# Editing a nanobody against a bacterial HIT family protein

An arginine in a helix near the target's N-terminus offers a binder both a positive charge and a long side chain to lie against. Beyond it, the site comprises a tryptophan on a strand and proline-containing loops. The target is a bacterial HIT family protein, and the binder is a nanobody, numbered sequentially along its chain. All structures and effects on binding are computed by a prediction model, not measured.

Target sequence: MKTFGNFDPRSIVAEDDLFTLIWDKYPVSPGHLLIVVKRPVARFQELTDNERSRLMHWMAWSTDHLYSTLQPKPDGINFGLNDGEAAGQTVGQLHFHMIPRYRGDAPDPRGGVRFVLPERARYW

Starting nanobody: QVQLVESGGGLVQAGDSLRLSCAASGRTFSNTDSGWFRQALGKEREFVAVIDWSDGSTYYTDSVKGRFTISRDNAKNTVYLQMNSLKPEDTAVYYCARGQPIFDLDDVNELQFFYWGQGTQVTVSS

This is the structural model for those sequences.
Amino acid sequence: MKTFGNFDPRSIVAEDDLFTLIWDKYPVSPGHLLIVVKRPVARFQELTDNERSRLMHWMAWSTDHLYSTLQPKPDGINFGLNDGEAAGQTVGQLHFHMIPRYRGDAPDPRGGVRFVLPERARYW
Amino acid sequence: QVQLVESGGGLVQAGDSLRLSCAASGRTFSNTDSGWFRQALGKEREFVAVIDWSDGSTYYTDSVKGRFTISRDNAKNTVYLQMNSLKPEDTAVYYCARGQPIFDLDDVNELQFFYWGQGTQVTVSS
Repeated sequence: MKTFGNFDPRSIVAEDDLFTLIWDKYPVSPGHLLIVVKRPVARFQELTDNERSRLMHWMAWSTDHLYSTLQPKPDGINFGLNDGEAAGQTVGQLHFHMIPRYRGDAPDPRGGVRFVLPERARYW
Repeated sequence: QVQLVESGGGLVQAGDSLRLSCAASGRTFSNTDSGWFRQALGKEREFVAVIDWSDGSTYYTDSVKGRFTISRDNAKNTVYLQMNSLKPEDTAVYYCARGQPIFDLDDVNELQFFYWGQGTQVTVSS
């Protein structure tokens, strides 16, 4: 039910007819971006084929944008989506995370997205 | 690419004033808020002041309220920190930064800033 409301225009990085890119209000790293679907849909399986293709375009665009504009430049990016309450979804409008990473921002970055389940994440 | 260069630091005595400048060069990312942070020897970097790009609203950490003033000159693409009534505990490297719009006034966070200067030293002797 709950969606993003009107965005502060200052936080909009880019947009088109299907998606709005915004800075995350609560960034976990400098340059943390959200790719937000404009339709009020919550789940990945509700996206149309056109929306899924456009999401891939925006992920590529965001990658290039973050590497080319931020200072210091990121050293990597985690990509992710919390699809469903069990995966930690708290907003009922689909939004894809682009989280820039910087050398030294974690003591051991191995595992990456596996740490959504921290007790099972290590394979080393 | 945005480059931020701080200037105006130096050695002063307690009670003196200093004015720091932060000039931005290169192509700036629009709609960025500007701020100052500082890092004393052996301590974590801390927030000092921020100015909202759109309406010029300002916020300060408690220890500098009433003594420091952040301001901007958009024509020169420069942000200033006027520091009055300086104290030895203000001794630090001062960094200017720019970042995303600040929404929570009492929770300014360096993760919201993605352009940083190299810093300028301010030393306040007693």

At the start, the binder's CDR2 meets that arginine, target R10, while CDR3 spreads across target W23 and the loops around P30 and Q71. Each design edits the parent sequence, meaning the best so far. Edited positions always belong to the binder.

## F29W/L111I/F113P

F29 in CDR1 rests against target W23. In CDR3, L111 covers target V28 and P30, and F113 grazes P30. Predicted binding drops sharply. The model cannot place this variant reliably, so the responsible edit is unknown.

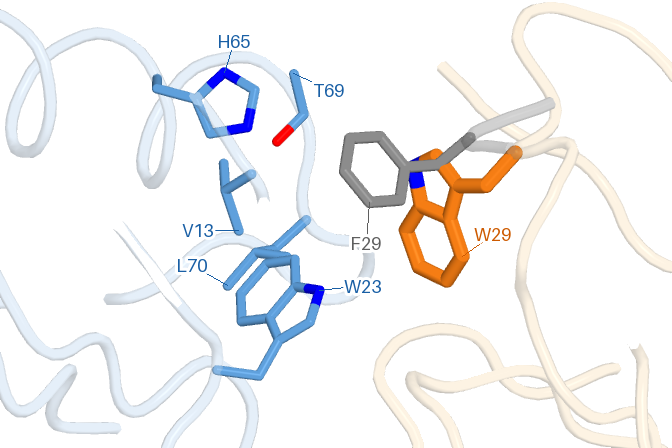
F29W is overlaid on the parent's pose near target W23, with the old side chain gray, the new one orange and target residues blue. In every panel, a dashed line is a polar contact in that particular model; the description keeps to bonds found in a majority of the models.

## Q100P/F103I

In CDR3, Q100 lies against target W23 and hydrogen-bonds to the D24 backbone, while F103 touches target D8 and K25. This variant is predicted to bind much more loosely, and no dependable pose emerges. Proline cannot reproduce glutamine's side-chain hydrogen bond, though F103I may also contribute.

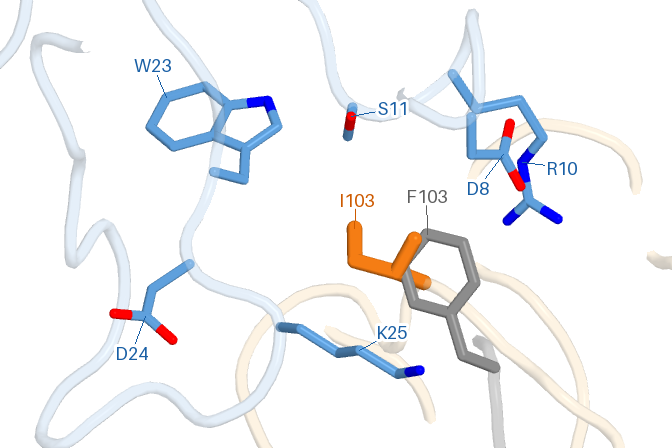
F103I is shown with target D8, R10 and K25.

## D52N/L111M

D52 in CDR2 forms a salt bridge with target R10, and L111 covers target V28 and P30. Against the parent sequence, the pair likely wins on binding, and both edits are carried forward. N52 holds R10 through a hydrogen bond, and M111 extends along the target loop from P27 to P30. Flexible methionine may follow this loop better than branched leucine, but the two edits are not separated.

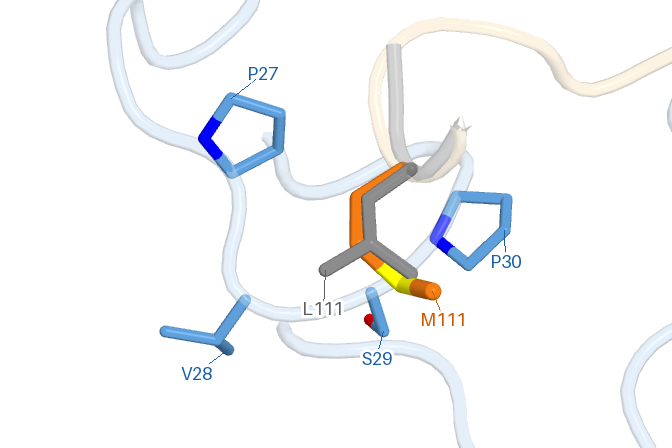
L111M is shown beside target P27 to P30.

## M111H

M111 runs along target P27 to P30. According to the prediction, the histidine variant binds worse than the parent sequence. H111 touches the same residues and adds a hydrogen bond to the V28 backbone, which suggests that a pliable, nonpolar chain is worth more here than the extra bond.

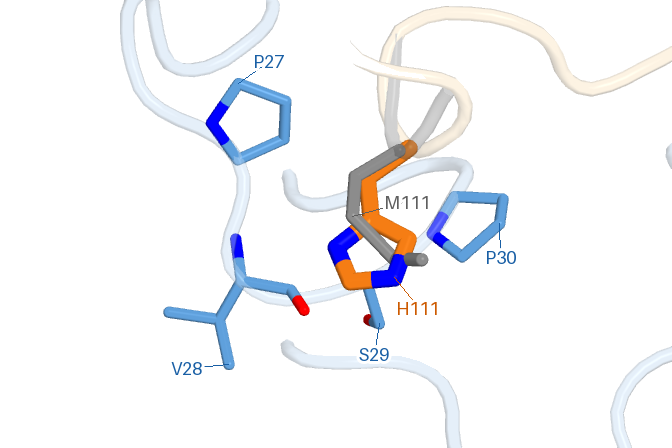
M111H is shown beside target P27 to P30.

## N52D/Q100H/M111R

N52 hydrogen-bonds to target R10, Q100 engages W23 and D24, and M111 lines the P27 to P30 loop. For this combination, predicted binding is far lower. With no trustworthy pose, the contacts offer no explanation.

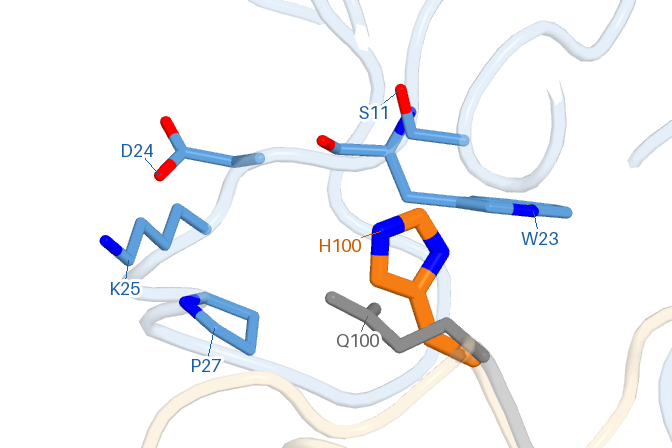
Q100H is overlaid on the parent's pose near target W23 and D24.

## Y115N

In the current parent, Y115 of CDR3 only brushes target T69, L70 and Q71. Y115N leaves the nanobody a much stronger predicted binder and joins the parent sequence. N115 hydrogen-bonds to the Q71 backbone, while binder F114 gains contact with target G31 and framework W116 with P72. Replacing a bulky, little-used ring with a short amide probably lets this whole segment settle closer.

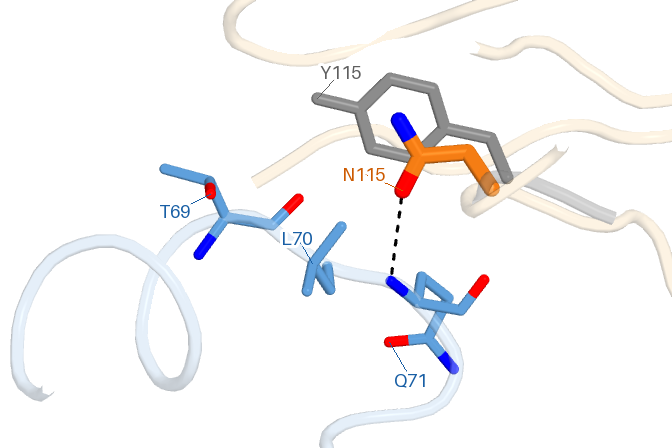
Y115N is shown with target T69, L70 and Q71.

## F103Y

F103 now sits against target D8, R10 and S11. With tyrosine, predicted binding stays put, and the parent sequence is retained. Y103 touches D8 and K25 instead, apparently exchanging one set of contacts for another of similar value.

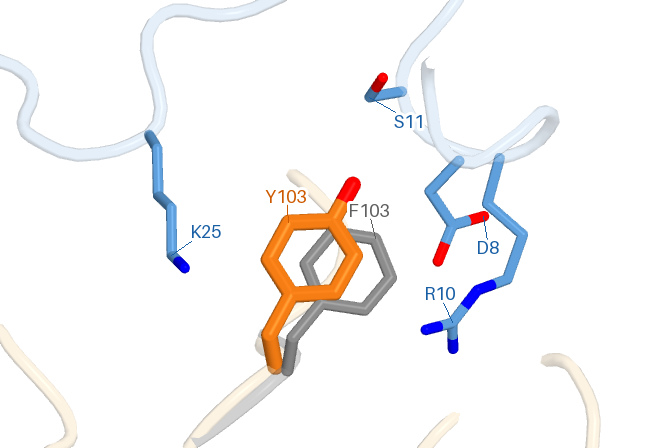
F103Y is shown among target D8, R10, S11 and K25.

## F103V/M111H

F103 contacts target D8, R10 and S11, and M111 follows P27 to P30. The variant is expected to bind far more loosely. V103 meets D8 and K25, H111 again bonds to the V28 backbone, and binder D104 gains a salt bridge with K25. However, N115 switches its bond from target Q71 to T69, F114 loses G31, and binder Q1 loses its bond to Q71. M111H was already unfavorable in an earlier parent, so valine's share is uncertain.

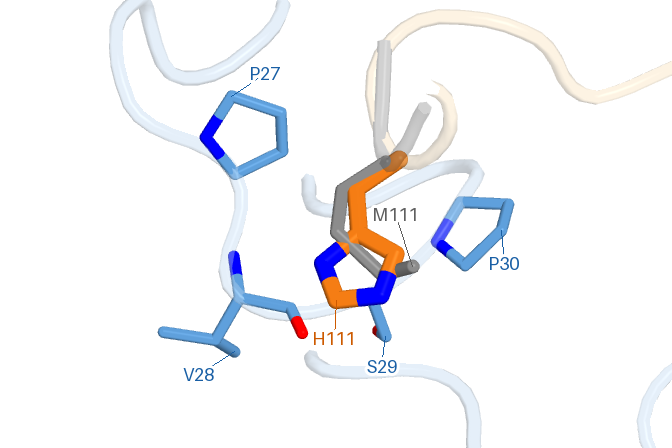
M111H is shown against target V28 and its neighbors P27, S29 and P30.

## P101G

P101 in CDR3 leans on target R10. Against the parent sequence, P101G likely loses heavily on binding. The nanobody adopts a different pose, with G101 scarcely reaching target K25. Proline probably provides both a surface for the arginine and a rigidity that glycine lacks.

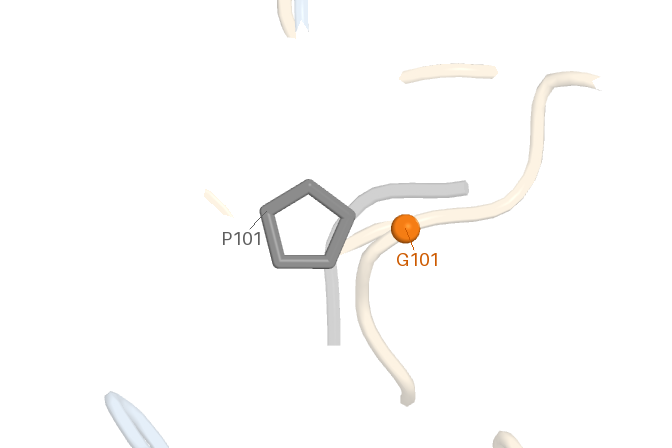
P101G is shown with the parent laid onto the new pose, where no target residue is near enough to draw.

## F114N

F114 in CDR3 nestles among target W23, P30, G31 and L70, and its backbone hydrogen-bonds to that of Q71. The asparagine variant is predicted to bind much worse. N114 keeps the backbone bond but loses W23 and G31, and neighboring N115 trades Q71 for T69. A small polar group seems unable to fill this largely hydrophobic patch.

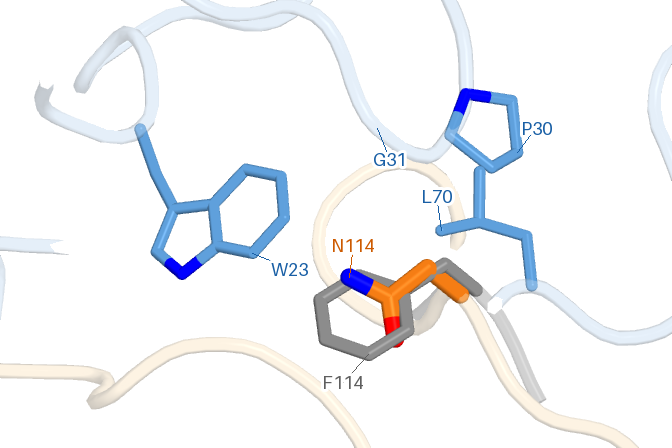
F114N is shown among target W23, P30, G31 and L70.

## S54K/Q112N/F114I

S54 in CDR2 hydrogen-bonds to target R10, Q112 in CDR3 touches P27, and F114 fills the patch beside W23. Computed binding is far lower, and the model settles on no reliable arrangement. Lysine may repel R10, or the smaller residues may cover too little surface; these effects cannot be distinguished.

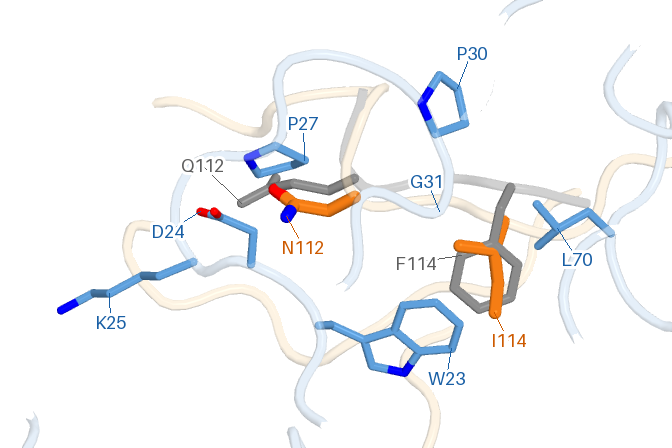
F114I and Q112N are shown near target W23, P27, P30 and L70.

## S54E/M111L/N115Y

S54 bonds to target R10, M111 spans P27 to P30, and N115 bonds to the Q71 backbone. These edits leave a much weaker predicted binder. E54 forms a salt bridge with R10, but L111 reaches only V28, Y115 merely skims its surroundings, and F103 and F114 lose contacts. Undoing Y115N, a large gain by itself, plausibly accounts for much of the decline.

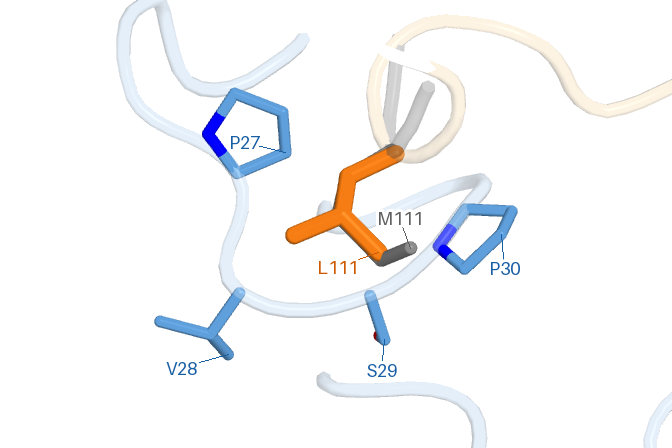
M111L is shown beside target P27 to P30.

## Q100H

Q100 lies against target W23 and bonds to the D24 backbone. With histidine as the only edit, predicted binding falls steeply. H100 keeps W23, adds P27, G31 and H32, and bonds to the G31 backbone instead, while binder M111 loses P27 and V28. The ring appears to gain its contacts at the expense of the existing CDR3 fit.

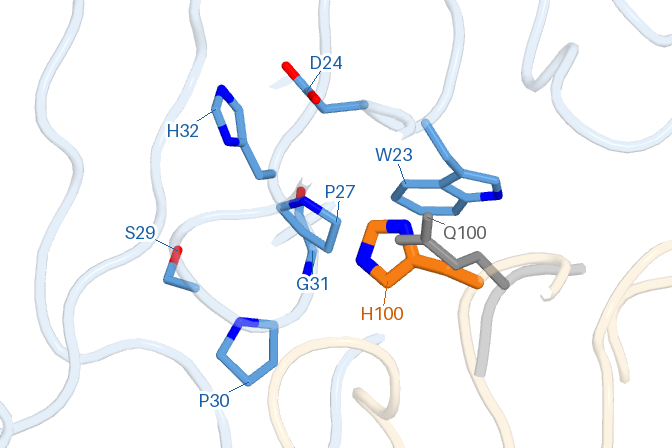
Q100H is shown among target W23, D24, P27, G31 and H32.

## N31E/W53E/F103E

N31 in CDR1 touches target R10, W53 in CDR2 has no consistent contact in this parent, and F103 meets D8, R10 and S11. The variant is predicted to bind more tightly and becomes the parent sequence. E31 forms a salt bridge with R10 and E103 with K25, whereas E53 only grazes R10. Binder D33 and the T32 backbone also engage R10, although S54 loses its hydrogen bond. Charge complementarity is the likely reason, but no single glutamate can be credited.

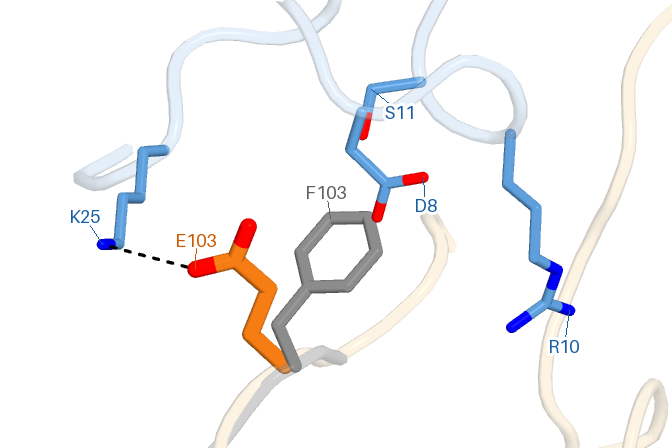
F103E is shown with target D8, R10, S11 and K25.

## T32Y/F113L

The backbone of T32 in CDR1 hydrogen-bonds to target R10, and F113 lightly touches P30. Against the parent sequence, this pair likely loses by a wide margin. The pose shifts: Y32 just reaches target P9, L113 has no lasting contact, and binder F29 leaves H65 and T69. Tyrosine's bulk may displace CDR1, though F113L could also matter.

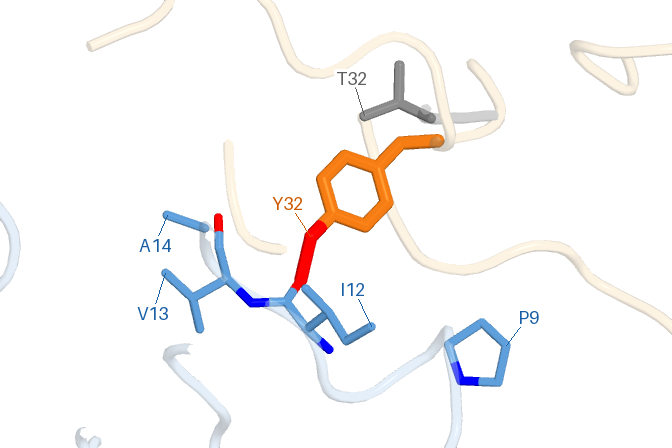
T32Y is shown near target P9, I12 and V13, with the parent laid onto the new pose.

## What the target asks of a binder

The best design carries N31E/D52N/W53E/F103E/L111M/Y115N. Its interface is modelled with confidence, and it is predicted to bind far better than the starting nanobody.

Final nanobody: QVQLVESGGGLVQAGDSLRLSCAASGRTFSETDSGWFRQALGKEREFVAVINESDGSTYYTDSVKGRFTISRDNAKNTVYLQMNSLKPEDTAVYYCARGQPIEDLDDVNEMQFFNWGQGTQVTVSS

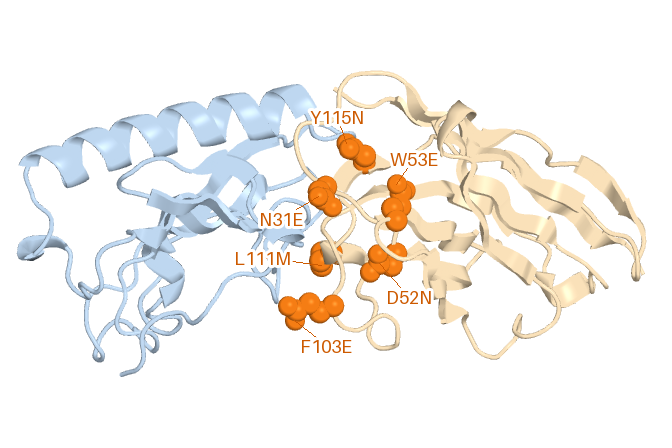
The final complex shows the target in pale blue, the binder in pale orange and the edited side chains as orange spheres.

Around target R10, the predictions favor acidic and hydrogen-bonding partners, supplied by binder E31, D33, N52 and the T32 backbone, with P101 as a rigid support. Target K25 pairs with E103, although position 103 also tolerates an aromatic ring.

Across the rest of the site, they favor glutamine at binder position 100 for target W23 and D24, flexible methionine at 111 for the P27 to P30 loop, phenylalanine at 114 for the hydrophobic patch, and a short amide at 115 for the Q71 backbone.

They disfavor histidine at 100 or 111, glycine at 101, asparagine at 114 and tyrosine at 115. An added hydrogen bond or salt bridge does not ensure better predicted binding, especially when neighboring CDR3 residues lose their contacts.